# Fitting a minibinder to CutA

How do you hold on to a surface where greasy patches and charges sit side by side? That was the problem posed by this site on CutA, a divalent-cation tolerance protein from Motilimonas. Its helices offered alanines, leucine and isoleucine among glutamates and lysines, while nearby strands set aromatic rings beside acids. A binder had to cover the nonpolar parts without stranding the charges.

The target sequence: MQQTFIMVLCSVPDNTEADKIATEILNAKLAACVTMQPNVYSMYHWQGEIHQDREVLMMIKTCSTLFEPLAEAIKAIHSYDTPEIIALPISQGEPRYLNWIDQVTQ

The starting binder, of 82 residues: GEEEEAGRRRRRSRHSPLRDIIARMYLFLVYYVRRRRRGEEEISEEEEAIARLFLQILRQIANEGESDDSRLVRRLLRVLSQ

Structure prediction before any mutation:
């Protein structure tokens, strides 16, 4: 089977934390690319209530085999006890682009 | 009214200064291990010495009890060994 790829979604409370996480995971070659969308409004269940926050959404592209070490790196840095860290498979992509993800995460 | 507080109710971690140090050691080690597995020729003697030191420190923290930091480090060491 060939290498497979994922987009990892991670919510953080602000741009400072997003920049810190992105810098660290890129330097460690745990991710090829991080795209960040600031000013996202999140609503969620927490401790029996619905909460609402302004957050930053991180979209992290990497190889599937790197999910566990990536998730542990994020957890070690992230300010939340239970951070959102979920992976979506990249079912299709332009082959040269997917190969680039593999190459830069070696 | 300070709205900053709402984002912190998702049980903000009380990041100890030790946790930041643990994260930095882990990030150094994960990249080091992956480069070593690829057979990278450019790993310096200084990097090897630092990796040994960081592993020694992390192993010490892992063995010191049942704190949140010790449990975190045990997970990180398992990931590094994979």

Every structure and every effect on binding that follows was computed, and none was measured. A script chose the edits, always to the binder, and each trial was compared with the parent, the best design up to that point.

## 1. R19Y and R38F

We began with the binder's second helix, where R19 grazed the target's K75 and A76, and R38 rested against its Q106. With R19Y and R38F, predicted binding was essentially unchanged, so the parent stayed.

Y19 hydrogen-bonded to the target's K75 backbone, and F38 still lay against Q106. Elsewhere, the binder's R24 lost its salt bridge to the target's E24. New contacts may have offset lost ones.

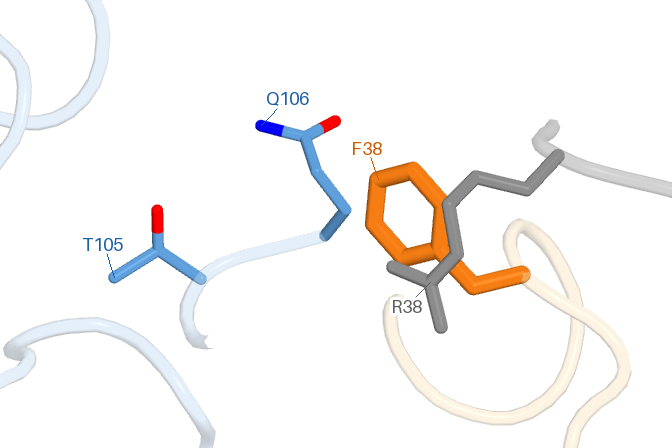
R38F beside the target's T105 and Q106, with the old side chain gray, the new one orange and target residues blue. Only one of the repeated predictions is pictured each time, with dashes for its possible hydrogen bonds; the discussion ignores those that don't recur across predictions.

## 2. A6N and L72R

The binder's A6, in the first helix, had no steady partner, and L72, in the fourth, only brushed the target's E72. A6N with L72R brought neither a predicted gain nor a loss.

N6 just reached the target's H51, while R72 found no lasting contact. An opposite charge nearby apparently did not guarantee a salt bridge.

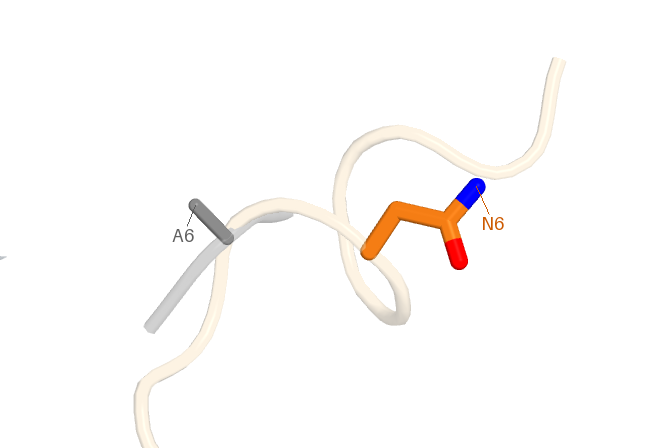
A6N, with the old binder overlaid on the new pose and no target residue close enough to draw.

## 3. R10M, D20N and L27I

The binder's loop residue R10 lay on the target's Y44 and W46. In the second helix, D20 skimmed the target's K20, and L27 sat against E24 and A28. The prediction for R10M, D20N and L27I came out level with the parent.

M10 kept W46, N20 had no steady partner, and I27 met E24 and I77. Isoleucine plausibly preserved the nonpolar cover that leucine had provided.

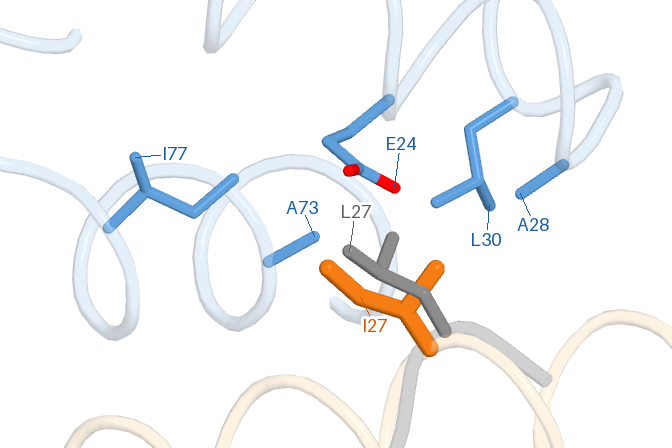
L27I among the target's E24, A28, L30, A73 and I77.

## 4. D20E, Y26F and L27Q

Now consider D20E, Y26F and L27Q. The binder's D20 and L27 had the partners just described, while Y26 lay across the target's E72 and A73 and hydrogen-bonded to its P69 backbone. The result was a large predicted loss, and the parent stayed.

No reliable pose emerged. Phenylalanine lacks the hydroxyl for that hydrogen bond, and glutamine brought a polar amide to a largely nonpolar patch. Either could have mattered, but neither was tested alone.

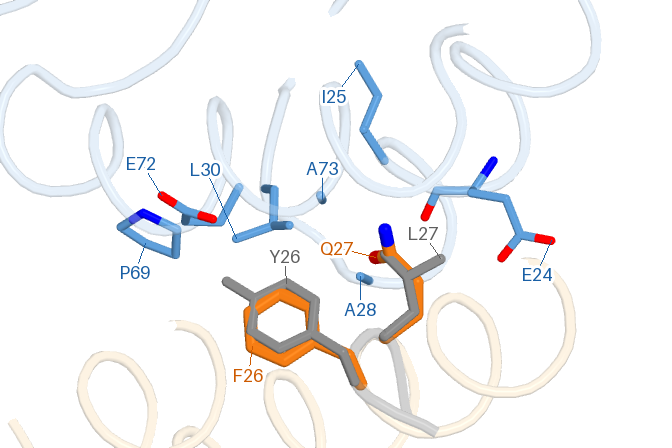
L27Q and Y26F near the target's E24, A28, L30, P69, E72 and A73.

## 5. H15A and L80F

In the binder's loop, H15 hydrogen-bonded to the backbone of the target's H78. L80, in the fourth helix, had no regular partner. H15A and L80F left predicted binding about where it was.

Neither new residue held a contact, which suggested that the histidine's bond was dispensable.

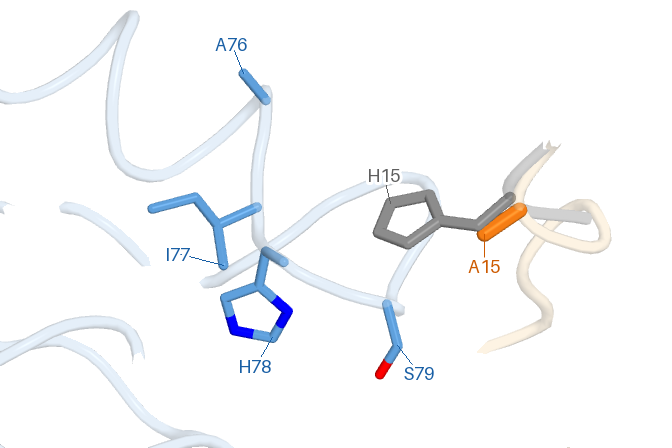
H15A beside the target's A76, I77, H78 and S79.

## 6. R75K and V79A

On the binder's fourth helix, R75 formed a salt bridge with the target's E72, close to the like charge of its K75. The binder's V79 nestled against E68 and P69. R75K and V79A looked conservative, and they produced a large predicted loss.

The complex could not be placed with confidence. Lysine offers fewer hydrogen-bond donors than arginine, and alanine covers less surface than valine, so either edit may have loosened this helix.

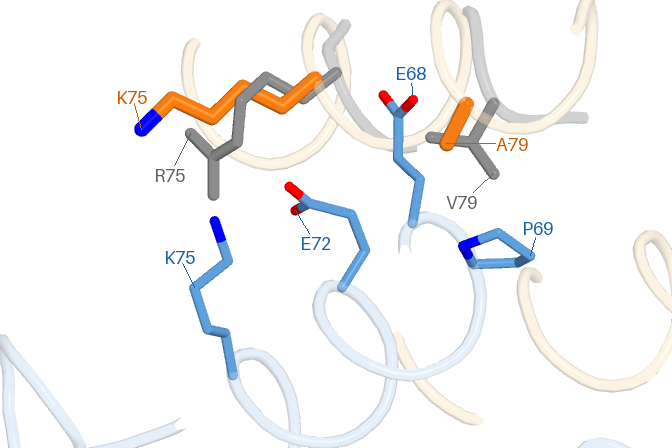
V79A and R75K facing the target's E68, P69, E72 and K75.

## 7. R10M and L76R

R10M again replaced the arginine lying on the target's Y44 and W46, this time with L76R, at a fourth-helix leucine touching the target's E72. Predicted binding held steady.

M10 only grazed W46 and D81, while R76 made a salt bridge with E72. However, the binder lost R24's salt bridge and Y26's hydrogen bond, perhaps cancelling any benefit.

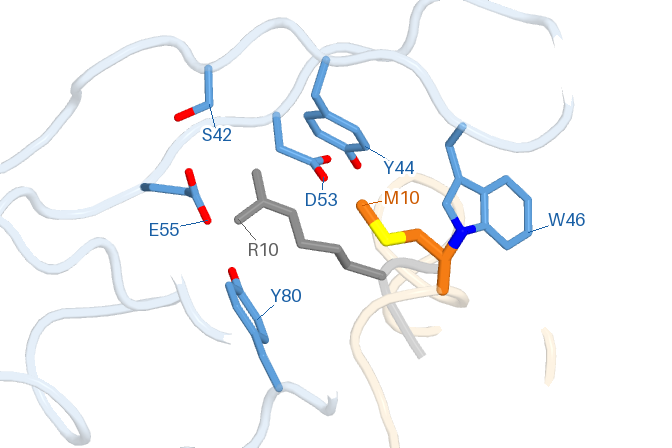
R10M near the target's Y44, W46, D53, E55 and Y80.

## 8. R10K, R11N and L27V

The binder's R10 covered the target's Y44 and W46, R11 paired backbone to backbone with D81, and L27 leaned on E24 and A28. R10K, R11N and L27V made no appreciable predicted difference.

K10 shifted to the target's Y80, and N11 had no steady contact. V27 retained both partners, so a smaller hydrocarbon seemed sufficient there.

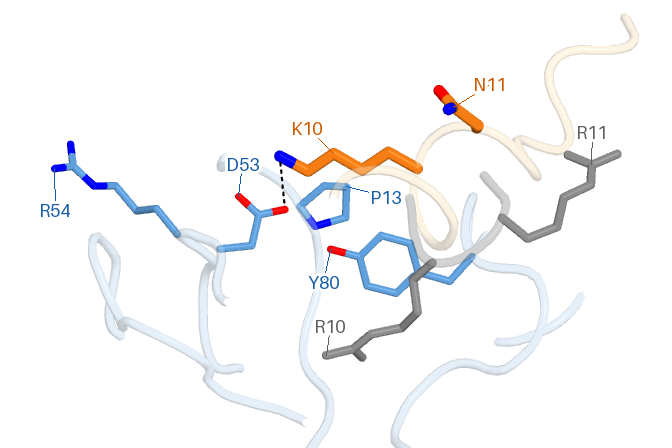
R10K and R11N near the target's P13, D53, R54 and Y80, with the old binder overlaid on the new pose.

## 9. R9K, A23Y and V79P

The binder's loop residue R9 brushed the target's W46, its second-helix A23 sat against A76, and V79 touched E68 and P69. R9K, A23Y and V79P together gave a large predicted loss.

There was no trustworthy pose to inspect. Tyrosine may have been too bulky for alanine's space, and proline may have disturbed the fourth helix.

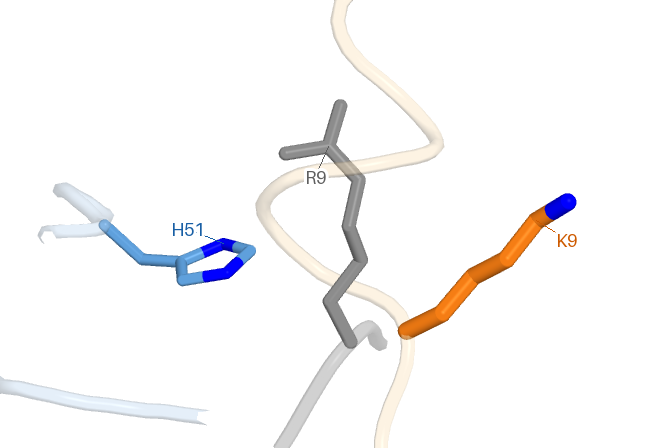
R9K with the target's H51.

## 10. R11Y and R19K

Here the edits were R11Y, at the backbone pairing with the target's D81, and R19K, at the light contact with its K75 and A76. The prediction was a draw with the parent, still the starting design.

Y11 lay against the target's Y80 in place of the D81 pairing, and K19 rested on A76. This looked like an even exchange.

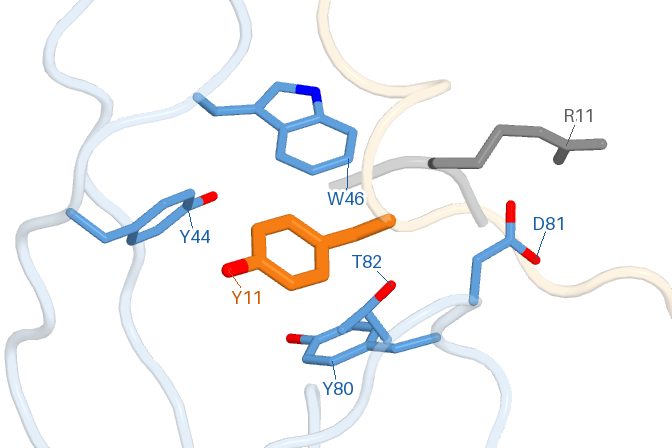
R11Y among the target's Y44, W46, Y80, D81 and T82.

## 11. S13A and L76Q

The binder's S13 shared a backbone hydrogen bond with the target's S79, and L76 pressed against its E72. S13A with L76Q yielded a predicted gain, and both edits entered the new parent.

A13 kept the backbone bond, which needs no serine hydroxyl, and added contact with D81. Q76 only skimmed E72 and A76. The binder's R12 now met the target's P13, though R24's salt bridge disappeared. A better-seated loop was a plausible cause, but neither edit was isolated.

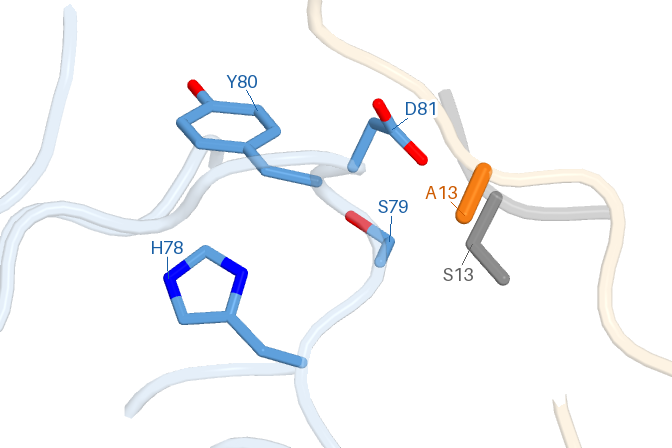
S13A alongside the target's H78, S79, Y80 and D81.

## 12. R11Q and R38H

In this parent, the binder's R11 lay against the target's Y44 and Y80, formed salt bridges with D53 and E55, and paired with the D81 backbone. R38 still touched Q106. A predicted loss followed from R11Q and R38H, and both were dropped.

Q11 held D81 but lost the rings and acids, and H38 hardly reached Q106. Earlier replacements at position 11 had been tolerated when arginine lacked those side-chain contacts, so its value probably depended on the loop's seating.

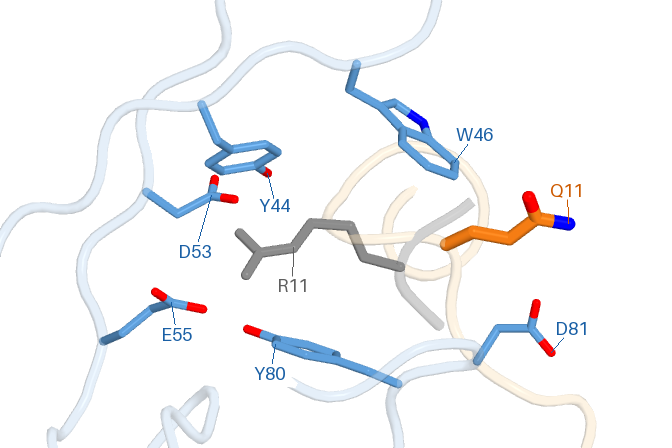
R11Q near the target's Y44, W46, D53, E55, Y80 and D81.

## 13. G7V, R10Y and R34K

The binder's G7, in the first helix, had no steady partner, and R10 touched the target's Y44. In the second helix, R34 hydrogen-bonded to the target's K29 and T105 backbones and lay against L66. For G7V, R10Y and R34K, the predicted loss was large.

V7 remained unengaged, and Y10 met Y44 and W46. K34 kept the T105 bond but merely touched K29 and left L66. Lysine probably could not bridge the backbones as arginine's broad tip had, though the other edits may have contributed.

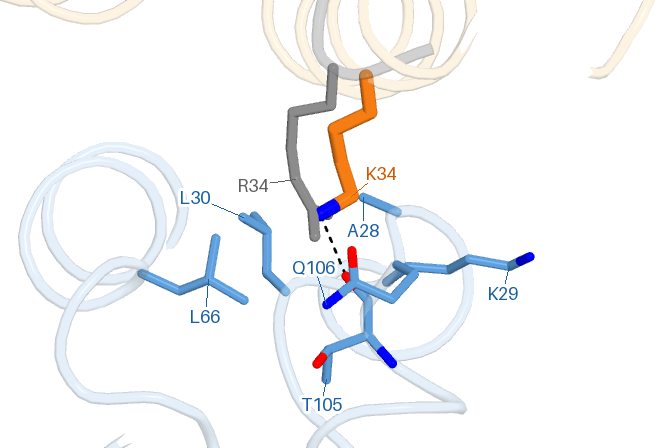
R34K among the target's A28, K29, L30, L66, T105 and Q106.

## 14. L27K, V30L and Q82K

The binder's L27 touched the target's E24, its V30 met the target's L30, and its terminal Q82 hydrogen-bonded to E68. L27K, V30L and Q82K led to a large predicted loss.

Without a dependable pose, we could only infer why. Despite the nearby glutamate, lysine may have been costly to bury, and leucine may have crowded valine's space.

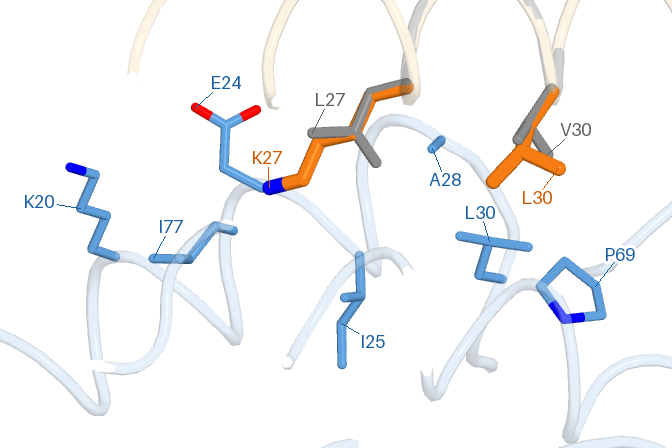
L27K and V30L overlaid on the earlier design's pose, near the target's E24, A28, L30, P69 and I77.

## 15. L72H and R75F

Back on the binder's fourth helix, L72 now rested on the target's A76, and R75 lay along E72 in a salt bridge. L72H and R75F incurred a large predicted loss.

The pose was again uncertain. Phenylalanine cannot pair with a carboxylate, and since position 72 had earlier tolerated arginine, R75F seemed the likelier cause.

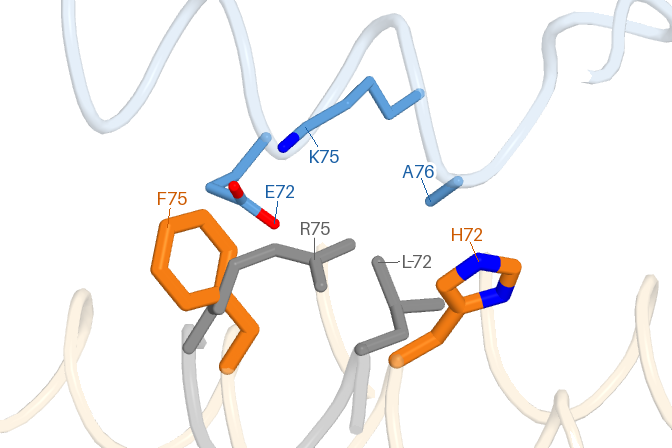
R75F and L72H opposite the target's E72, K75 and A76.

## 16. R10P and E40D

The binder's R10 touched the target's Y44, while E40, in another loop, had no steady partner. R10P and E40D delivered a predicted gain and were carried forward.

P10 fitted against the target's Y44, W46 and H51, and D40 remained unengaged. The binder's R11 also reached W46, and its R78 formed a salt bridge with E68. Proline's ring suits aromatic faces and may have stiffened the loop, although its contribution was not isolated.

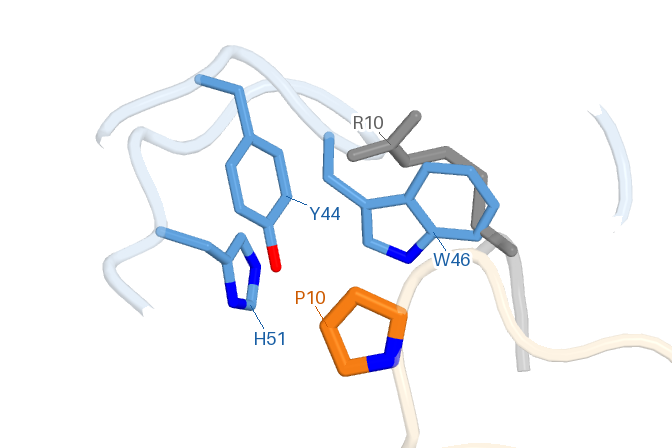
R10P by the target's Y44, W46 and H51, with the old binder overlaid on the new pose.

## 17. P10A and L27E

P10A replaced the proline among the target's Y44, W46 and H51, and L27E replaced the leucine against its E24 and A28. This pair showed a large predicted loss, leaving the parent in place.

No convincing pose was found. Position 10 had accepted several side chains, so suspicion fell mainly on E27, an acid placed beside the target's E24.

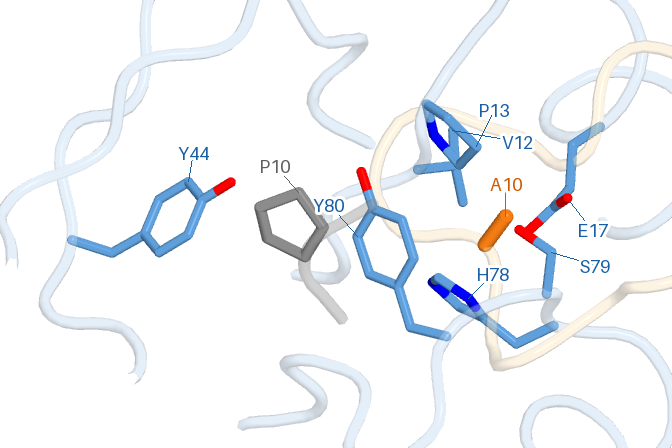
P10A overlaid on the earlier design's pose, with the target's P13, Y44, H78, S79 and Y80.

## 18. D20P, M25A and S44T

In this parent, the binder's D20 formed a salt bridge with the target's K20. M25, in the same helix, and S44, in a loop, had no steady partners. D20P, M25A and S44T brought a predicted gain and were kept.

None of the new residues held a target contact, and the binder's R38 no longer nestled against Q106. The contacts did not explain this result.

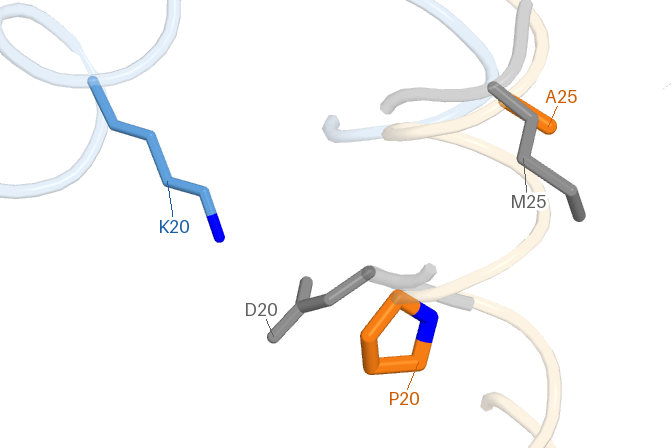
D20P and M25A, with the target's K20.

## What the target asked of a binder

That variant was the best overall, a large predicted gain over the start. It carried R10P, S13A, D20P, M25A, E40D, S44T and L76Q.

The final sequence: GEEEEAGRRPRRARHSPLRPIIARAYLFLVYYVRRRRRGDEEITEEEEAIARLFLQILRQIANEGESDDSRLVRRQLRVLSQ

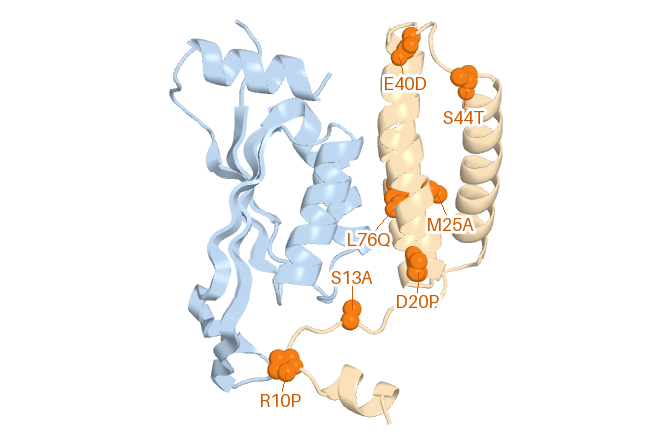
The final complex, with the target pale blue, the binder pale orange and side chains that differ from the start as orange spheres.

So what did the predictions favor, remembering that edits always came in groups? In the binder's loop, they favored P10 against the target's Y44, W46 and H51, R11 reaching its D53 and E55, and A13 pairing with its S79 backbone.

On the binder's second helix, they favored a small residue at 23, tyrosine at 26, an aliphatic side chain at 27, valine at 30, and arginine at 34 to bridge the target's K29 and T105 backbones. On the fourth, they favored R75 against the target's E72 and V79 against its E68 and P69. The binder's H15 hydrogen bond and R24 salt bridge appeared expendable.

The choices to avoid were those that accompanied large predicted losses: polar or charged residues at binder position 27, extra bulk at 23 or 30, alanine or proline at 79, and the loss of arginine at 34 or 75, even to lysine.